Client: My target is fatty acid-binding protein 5: MASLKDLEGKWRLMESHGFEEYMKELGVGLALRKMAAMAKPDCIITCDGNNITVKTESTVKTTVFSCNLGEKFDETTADGRKTETVCTFQDGALVQHQQWDGKESTITRKLKDGKMIVECVMNNATCTRVYEKVQ

The starting antibody Fv is: VH: QVQLQQSGAEVMKPGASVKISCKGTGYTFTDAFMEWVKQRPGHGLERIGEIDPEDGSTNYNEKFRGKATFTADKSSKTAYMQLSSLTSEDSAVYYCARMDKLKLYHEYWGQGTSVTVSS VL: DVLMTQTPLSLPVSLGDQASISCRSSQSYDPELQQLFFEWYLQKPGQSPKLLIYKASNRLSGVPDRFSGSGSGTDFTLKISRVEAEDLGVYYCFQDLMPNTTFGGGTKLEIK

The two are predicted to dock like this:
Amino acid sequence: MASLKDLEGKWRLMESHGFEEYMKELGVGLALRKMAAMAKPDCIITCDGNNITVKTESTVKTTVFSCNLGEKFDETTADGRKTETVCTFQDGALVQHQQWDGKESTITRKLKDGKMIVECVMNNATCTRVYEKVQ
Amino acid sequence: QVQLQQSGAEVMKPGASVKISCKGTGYTFTDAFMEWVKQRPGHGLERIGEIDPEDGSTNYNEKFRGKATFTADKSSKTAYMQLSSLTSEDSAVYYCARMDKLKLYHEYWGQGTSVTVSS
Amino acid sequence: DVLMTQTPLSLPVSLGDQASISCRSSQSYDPELQQLFFEWYLQKPGQSPKLLIYKASNRLSGVPDRFSGSGSGTDFTLKISRVEAEDLGVYYCFQDLMPNTTFGGGTKLEIK
């Protein structure tokens, strides 16, 4: 079974499915959705015990958050939402649960065949993004 | 030269629907988003929403969800806005405006279409 | 909802005066995106709005250099160094960032 440590490293986006539909469900504006869909970000994950840092870098925007697993924190998302967020590690996956304005979205990150599979869910919208390790 | 030509003025009864057109010339129609804006007499500008003519993707200001519906026809290079269930509050001038997908600002505007809803 | 609050609502001037118009967003967001999508418009009676300033500070081609835009984050300002007769009308700010954002309420620049 994969551990949190197995997600550590620098990852590069290679495939994306359903991302514009997911962003629309989040309430992201049309121009910003189109810009974000063209981006091919890197995701940098570091772990120090229960503390995780997730940094997302692209030519358009860089975001970062750090948190302790199981502890709520305030997150400003890349699309500008102010969320109450909790990250947990469950069944080999890093689970990021976001809440704002009575809404919720879940982002899961898990290792599969040496790739990081990121699944984003909001209501009935599901997005899958596949990252490969860069080192 | 970029031009946005809107359809002519409309006089409508309450409860009817109206469809306003905005034809874009002088550019590749799918290289820009089309924005729709409302201005009631004596009021400021209100953003209704926008459409991507390339794939039909839309955003609506929540105030206009269910009121306005956008479509676009690539072959005629024309964007459309339909307003449903008209009331006197819908009496306004409606503008289309073009946002270039690379520049990301609204440089070109249509001449406006007046809609009057009278009982 | 994101409110764009313009002040003043009415700005009476004499020709040749300096004018200053403020626009404030009710919510903080990514400051680069707020700047990127921030615009100033002039609307004269019976005309469509005309874009003056894009990306908060860039004058559109053909806009006189007496117009200048500034600001970042939630606070933006339009200045006119010497008002001319053709500058009279209603000025609007706009930020096409969120679906629920709309124009500011307008500032009428008029002769005293």
């Amino acid at each position: 079974m994969a551990s949190l440590k197995d997600l550590e490293g620098k990852w590069r986006l290679m495939e994306s499915h359903g991302f514009e539909e997911y962003m629309k469900e989040l309430g992201v504006g049309l121009a910003l959705r189109k810009m974000a869909a063209m981006a091919k970000p890197d995701c940098i994950i570091t772990c120090d015990g229960n503390n995780i840092t997730v940094k997302t870098e692209s030519t358009v925007k860089t975001t970062v958050f750090s948190c302790n697993l199981g502890e709520k924190f305030d997150e400003t998302t890349a699309d500008g939402r102010k969320t109450e967020t909790v990250c947990t590690f469950q069944d080999g996956a890093l689970v990021q649960h976001q809440q704002w304005d009575g809404k919720e979205s879940t982002i899961t990150r898990k290792l599969k065949d040496g790739k990081m599979i990121v699944e984003c869910v909001m209501n009935n919208a599901t997005c899958t993004r596949v990252y490969e390790k860069v080192q | 030269q970029v031009q946005l030509q809107q359809s002519g003025a409309e006089v409508m009864k309450p409860g009817a629907s109206v469809k306003i057109s905005c034809k874009g010339t002088g550019y590749t129609f799918t290289d820009a988003f089309m924005e729709w804006v409302k201005q009631r007499p004596g009021h400021g500008l209100e953003r209704i929403g926008e459409i991507d003519p390339e794939d039909g993707s839309t955003n609506y200001n929540e105030k206009f969800r269910g009121k306005a519906t956008f479509t676009a026809d690539k072959s005629s290079k024309t964007a459309y806005m339909q307003l449903s269930s008209l009331t006197s509050e819908d009496s306004a001038v409606y503008y289309c405006a073009r946002m270039d997908k690379l520049k990301l600002y609204h440089e070109y505007w249509g001449q406006g279409t007046s809609v009057t809803v009278s009982s | 909802d994101v409110l764009m609050t313009q002040t003043p609502l009415s700005l009476p001037v004499s020709l040749g005066d300096q004018a200053s118009i403020s626009c404030r967003s009710s919510q903080s967001y990514d400051p680069e995106l707020q700047q990127l999508f921030f615009e100033w418009y002039l609307q004269k009676p019976g005309q469509s709005p005309k874009l003056l300033i894009y990306k908060a500070s860039n004058r559109l081609s053909g806009v006189p250099d007496r117009f200048s835009g500034s600001g970042s984050g939630t606070d933006f300002t339009l200045k006119i160094s010497r008002v001319e007769a053709e500058d009279l009308g209603v000025y609007y700010c706009f930020q096409d960032l969120m679906p629920n954002t709309t124009f500011g309420g307008g500032t009428k620049l008029e002769i005293k």

How does it sit?

Consultant: The structures and binding changes here are all computed predictions, not measurements. H: and L: mark the heavy and light chains, target residues have no prefix, and numbering runs sequentially along each chain.

The heavy chain meets a helical patch. H:Phe33 rests against Leu30, Ala31 and Lys34, H:Asp52 and H:Asp55 form salt bridges with Lys34, and H:Asn59 hydrogen-bonds to Arg33. On the light chain, L:Pro99 lies against Gly27 and Gly29, L:Phe37 meets Ala31, and L:Asp30 pairs with Lys61.

Client: Is binding preserved, improved or reduced following H:Ser57Asp?

Consultant: Improved, in the prediction. This CDR-H2 serine only grazes Leu30 and Lys34. Aspartate settles against both and forms salt bridges with Lys24, Arg33 and Lys34, which plausibly outweigh repulsion from nearby Glu20 in this design. The edit enters the baseline, our best design so far.

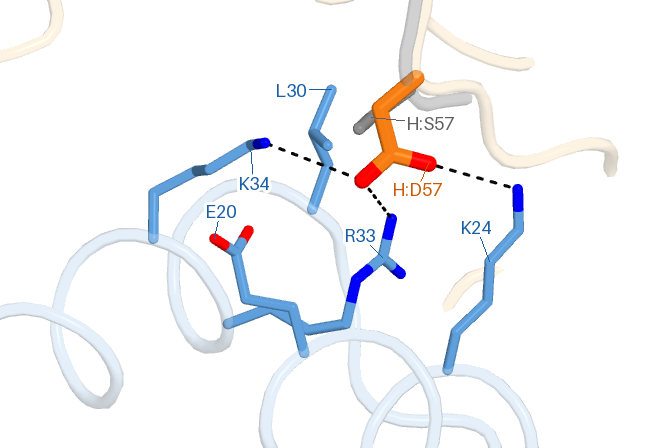
H:Ser57Asp beside Glu20, Lys24, Leu30, Arg33 and Lys34, with the old side chain gray, the new one orange and target residues blue. The close-ups each come from a single predicted structure, whose polar contacts are dashed; the description keeps to bonds found in a majority of the models.

Client: Does L:Leu33Asp reduce how well the binder holds the target?

Consultant: No, the predicted hold is about the same. This CDR-L1 position trades contact with Leu32 and Asp79 for a salt bridge to Lys61. Meanwhile L:Glu32 loses its own bridge to that lysine, so one acid may simply replace another. The baseline stays.

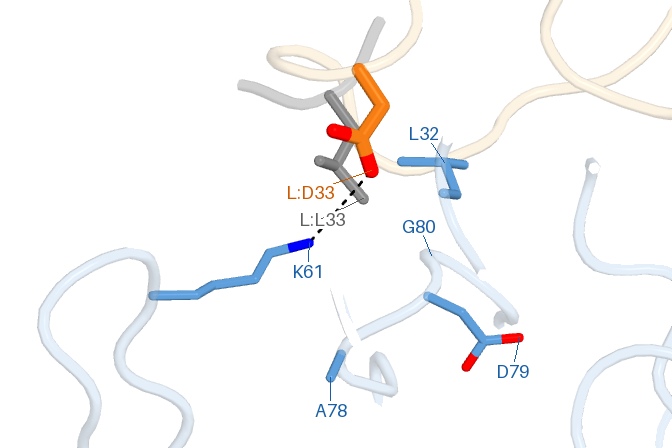
L:Leu33Asp with Leu32, Lys61 and Asp79.

Client: Does H:Thr58Tyr compromise binding relative to the baseline?

Consultant: No, it is predicted to roughly match it. The backbone hydrogen bond to Lys24 persists, another forms to Arg33, and tyrosine leans against Lys24. These additions bring no clear benefit, so threonine stays.

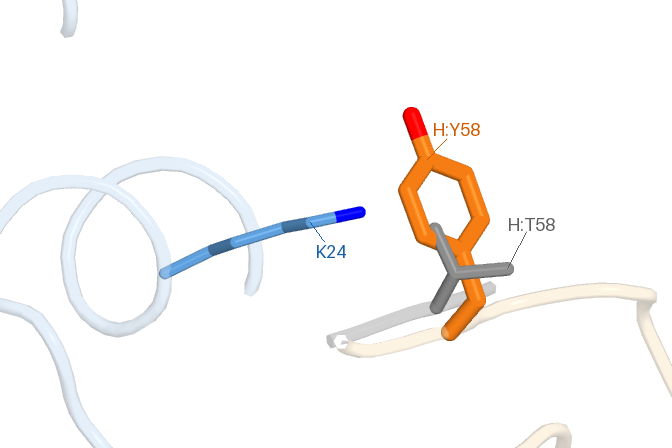
H:Thr58Tyr beside Lys24.

Client: Is binding preserved, improved or reduced with H:Asn59Lys + L:Pro99Thr?

Consultant: Reduced, by the prediction. L:Thr99 gains hydrogen bonding to the Gly27 backbone but gives up proline's contact with Gly29. H:Lys59 loses asparagine's Leu30 contact and its hydrogen bond to Arg33. A positive charge near that basic patch is a plausible culprit, although neither edit is tested alone. Both are dropped.

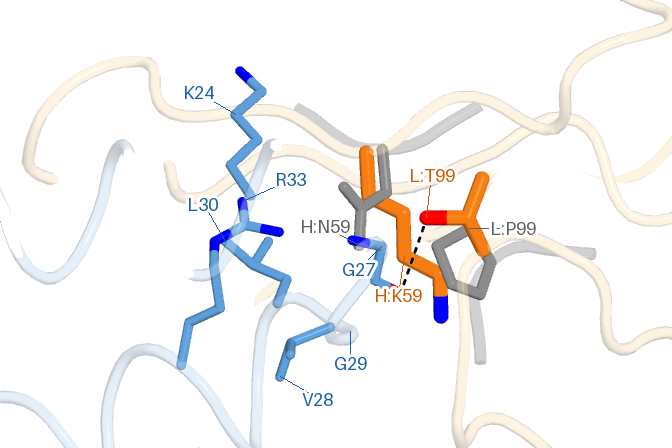
H:Asn59Lys + L:Pro99Thr with Gly27, Gly29, Leu30 and Arg33.

Client: Does L:Met98Arg + L:Pro99Thr loosen the hold?

Consultant: No, the modelled hold becomes firmer. In CDR-L3, methionine only brushes Gly27, whereas arginine hydrogen-bonds to the backbones of Leu26 and Gly27 and forms a salt bridge with Asp79, despite lying near Arg81. Threonine exchanges proline's Gly29 contact for a backbone hydrogen bond with Gly27. Elsewhere, L:Ser28 gains a hydrogen bond to Lys82. The target's exposed backbone seems to suit polar partners, but the credit belongs to the pair, and both join the baseline.

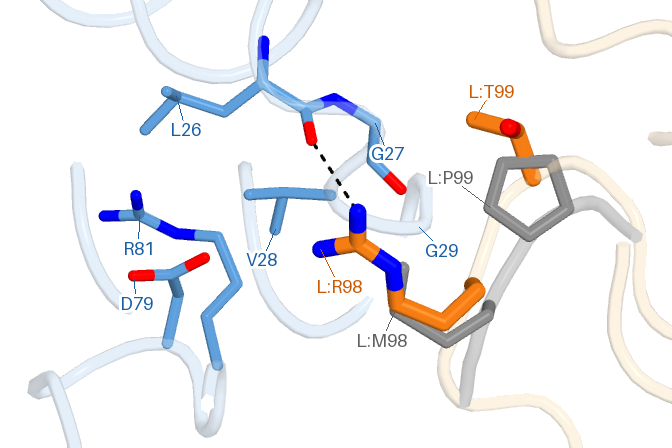
L:Met98Arg + L:Pro99Thr with Leu26, Gly27, Asp79 and Arg81.

Client: Does L:Thr99Asp compromise binding?

Consultant: No, computed binding is about level with the baseline. Aspartate keeps the contact and backbone hydrogen bond with Gly27, a bond that needs no threonine hydroxyl. H:Thr58 gains a hydrogen bond to Arg33 while L:Arg98 loses its bond to Gly27. The edit is not kept.

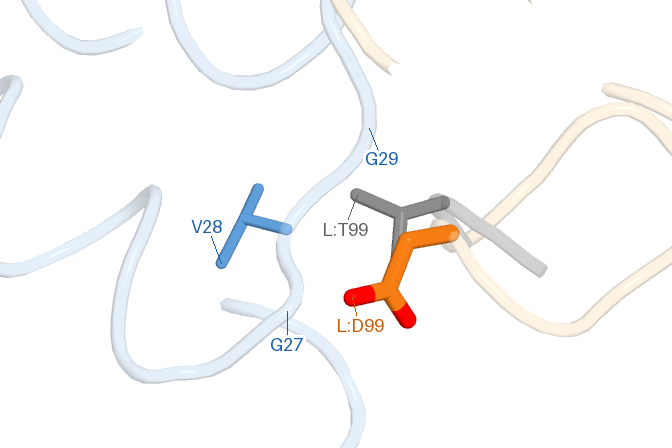
L:Thr99Asp beside Gly27, Val28 and Gly29.

Client: Does L:Asp96Gly preserve, improve or reduce binding?

Consultant: It improves predicted binding. Neither residue makes steady contact with the target, but H:Asn59 gains a hydrogen bond to the Val28 backbone and L:Arg98 comes to rest against Arg81. Removing a charge or freeing the backbone may help CDR-L3 settle, though the contacts don't establish that. Glycine joins the baseline.

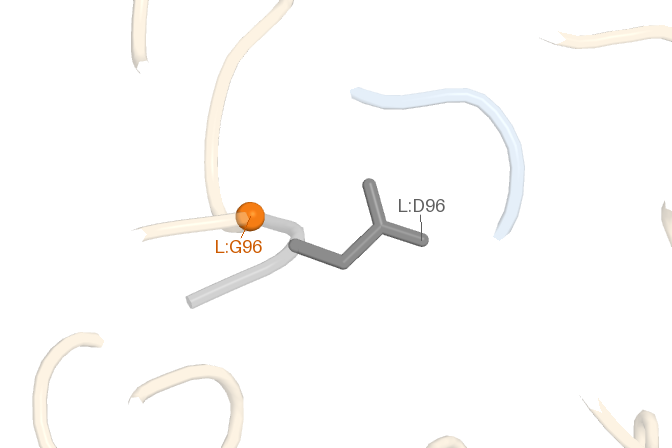
L:Asp96Gly, with no target residue close enough to draw.

Client: Does the reversal H:Asp57Ser weaken the hold?

Consultant: No, the expected hold is essentially unaffected. Serine hydrogen-bonds to Lys34, but the salt bridges from this position disappear, and H:Glu50 and H:Asn59 lose contacts around Val28 and Leu30. The contacts don't explain why this costs so little; aspartate's earlier advantage may depend on the surrounding design. The baseline keeps aspartate.

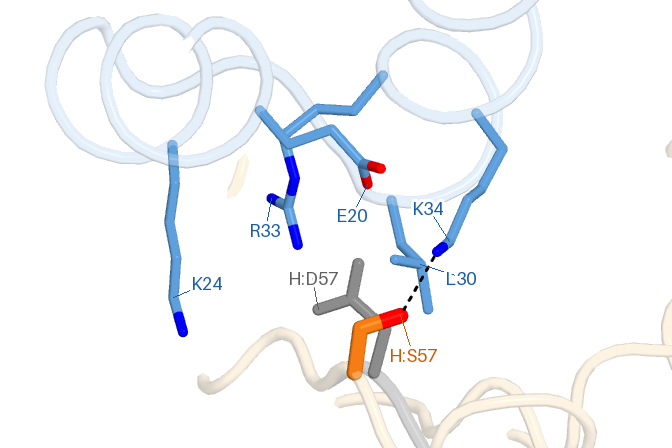
H:Asp57Ser with Lys24, Leu30, Arg33 and Lys34.

Client: Does H:Phe33Tyr + L:Arg98Met compromise binding relative to the baseline?

Consultant: No, the prediction is a near match. Tyrosine covers Leu30, Ala31 and Lys34 as phenylalanine does. Methionine gives up the Asp79 salt bridge and Leu26 hydrogen bond, but lies against Gly27 and Val28 and removes a positive charge near Arg81. Those effects may balance, or tyrosine may mask a loss. Neither edit is kept.

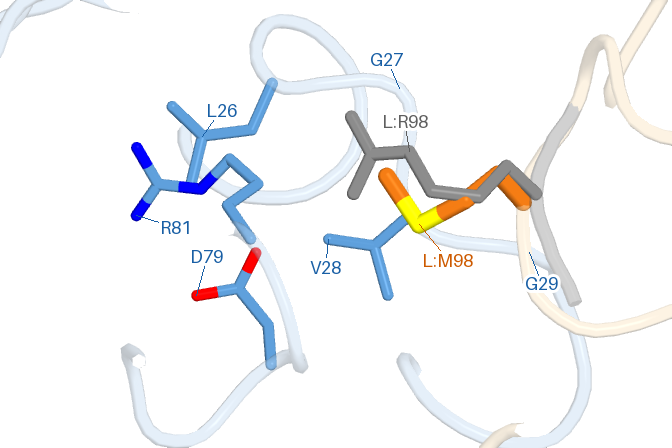
L:Arg98Met with Leu26, Gly27, Val28, Asp79 and Arg81.

Client: Is binding preserved, improved or reduced after H:Ile51Met?

Consultant: Preserved, as modelled. Both side chains hardly reach Leu30, so exchanging one hydrophobic residue for another probably matters little, even though H:Asn59 loses its Leu30 contact. Isoleucine stays.

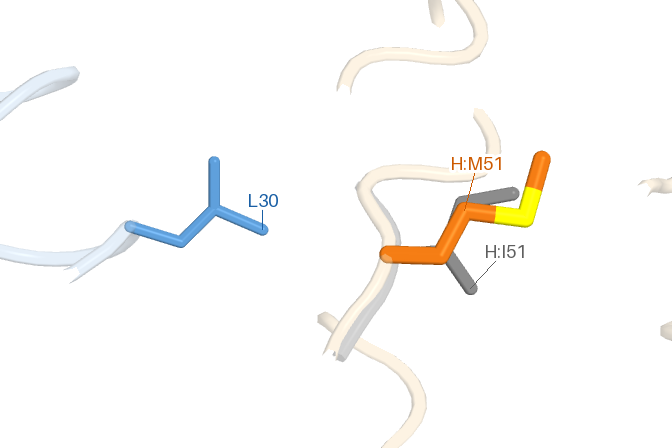
H:Ile51Met near Leu30.

Client: Does H:Thr58Leu reduce the hold on the target?

Consultant: No, the computed hold hardly changes. This position hydrogen-bonds to Lys24 and Arg33 through its backbone, which leucine also does, and that may explain why tyrosine is tolerated too. H:Asn59 loses contact with Val28 and Leu30 at no evident cost. The baseline stands.

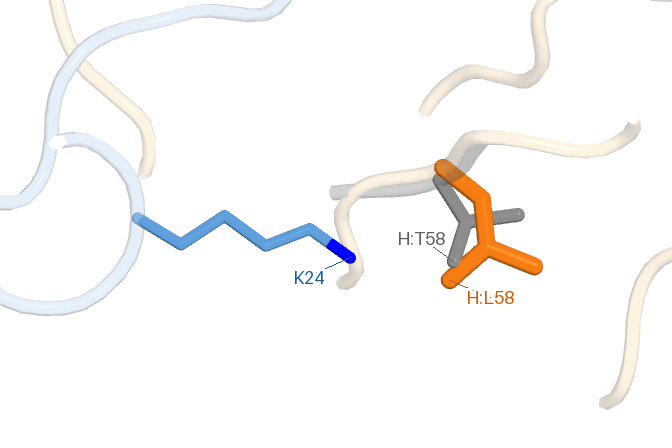
H:Thr58Leu beside Lys24.

Client: Does L:Pro31Glu compromise binding?

Consultant: No, it is expected to bind much like the baseline. Neither proline nor glutamate steadily touches the target from this CDR-L1 position, so the new charge apparently finds no partner. Proline remains.

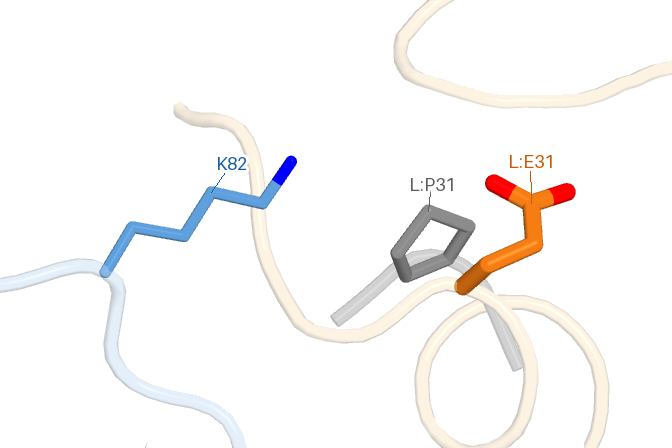
L:Pro31Glu shown with Lys82.

Client: Is binding preserved, improved or reduced following L:Ser28Glu?

Consultant: Preserved, according to the prediction. Serine touches Lys82 and hydrogen-bonds to it. Glutamate keeps the contact but loses the bond and forms no salt bridge, a reminder that neighbouring opposite charges need not pair. Serine stays.

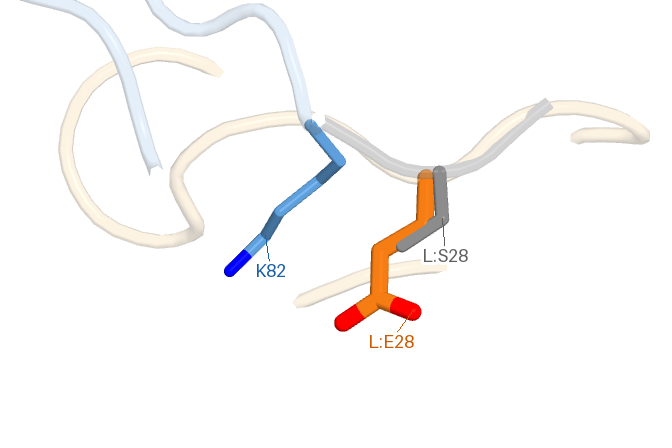
L:Ser28Glu beside Lys82.

Client: Does H:Phe33Trp loosen the hold?

Consultant: No, the modelled hold is much the same. The larger ring in CDR-H1 covers the same Leu30, Ala31 and Lys34, suggesting that phenylalanine already supplies enough aromatic surface. L:Thr99 gains a hydrogen bond to the Val28 backbone, while H:Asp57 loses contact with Leu30. Phenylalanine is retained.

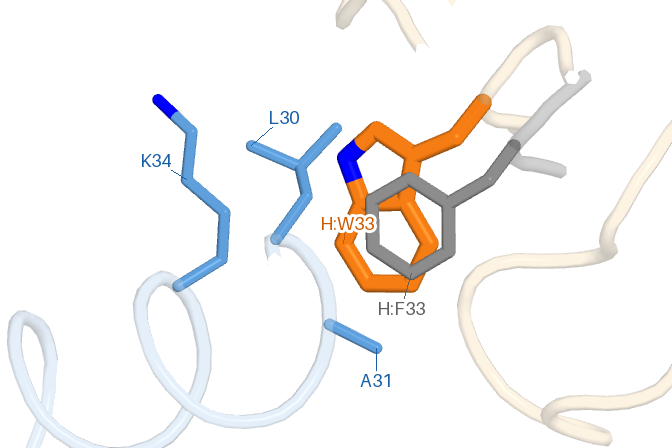
H:Phe33Trp with Leu30, Ala31 and Lys34.

Client: Which design comes out best overall?

Consultant: The one carrying H:Ser57Asp + L:Asp96Gly + L:Met98Arg + L:Pro99Thr. Its predicted binding is far better than the starting design's, and its interface is modelled with confidence. Its sequence is: VH: QVQLQQSGAEVMKPGASVKISCKGTGYTFTDAFMEWVKQRPGHGLERIGEIDPEDGDTNYNEKFRGKATFTADKSSKTAYMQLSSLTSEDSAVYYCARMDKLKLYHEYWGQGTSVTVSS VL: DVLMTQTPLSLPVSLGDQASISCRSSQSYDPELQQLFFEWYLQKPGQSPKLLIYKASNRLSGVPDRFSGSGSGTDFTLKISRVEAEDLGVYYCFQGLRTNTTFGGGTKLEIK

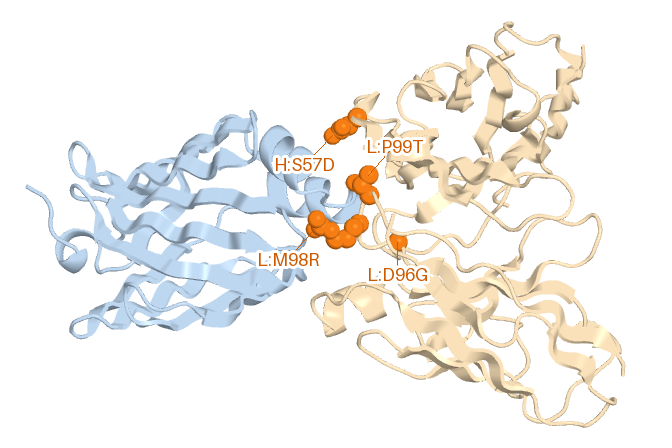
The whole final complex, with the target pale blue, the binder pale orange and side chains that differ from the start as orange spheres.

Client: What does this target want from a binder?

Consultant: The predictions favor an aromatic ring at H:33 over Leu30, Ala31 and Lys34, with no reward for extra size. Beside it, H:Asp52, H:Asp55 and H:Asp57 complement the basic patch of Lys24, Arg33 and Lys34, although serine serves about as well at H:57 once the light chain is edited. Neutral, polar H:Asn59 suits Arg33.

On the light chain, they favor glycine at L:96 and the combination of L:Arg98 and L:Thr99, which reaches Asp79 and the backbone around Gly27. Aspartate is tolerated at L:99, as is methionine at L:98 alongside H:Tyr33. L:Asp30 and L:Phe37 keep their contacts with Lys61 and Ala31, though neither is varied.

The predictions argue against lysine at H:59, at least together with L:Pro99Thr. They show little return from enlarging H:58, which bonds through its backbone, or from adding acids at L:28, L:31 or L:33.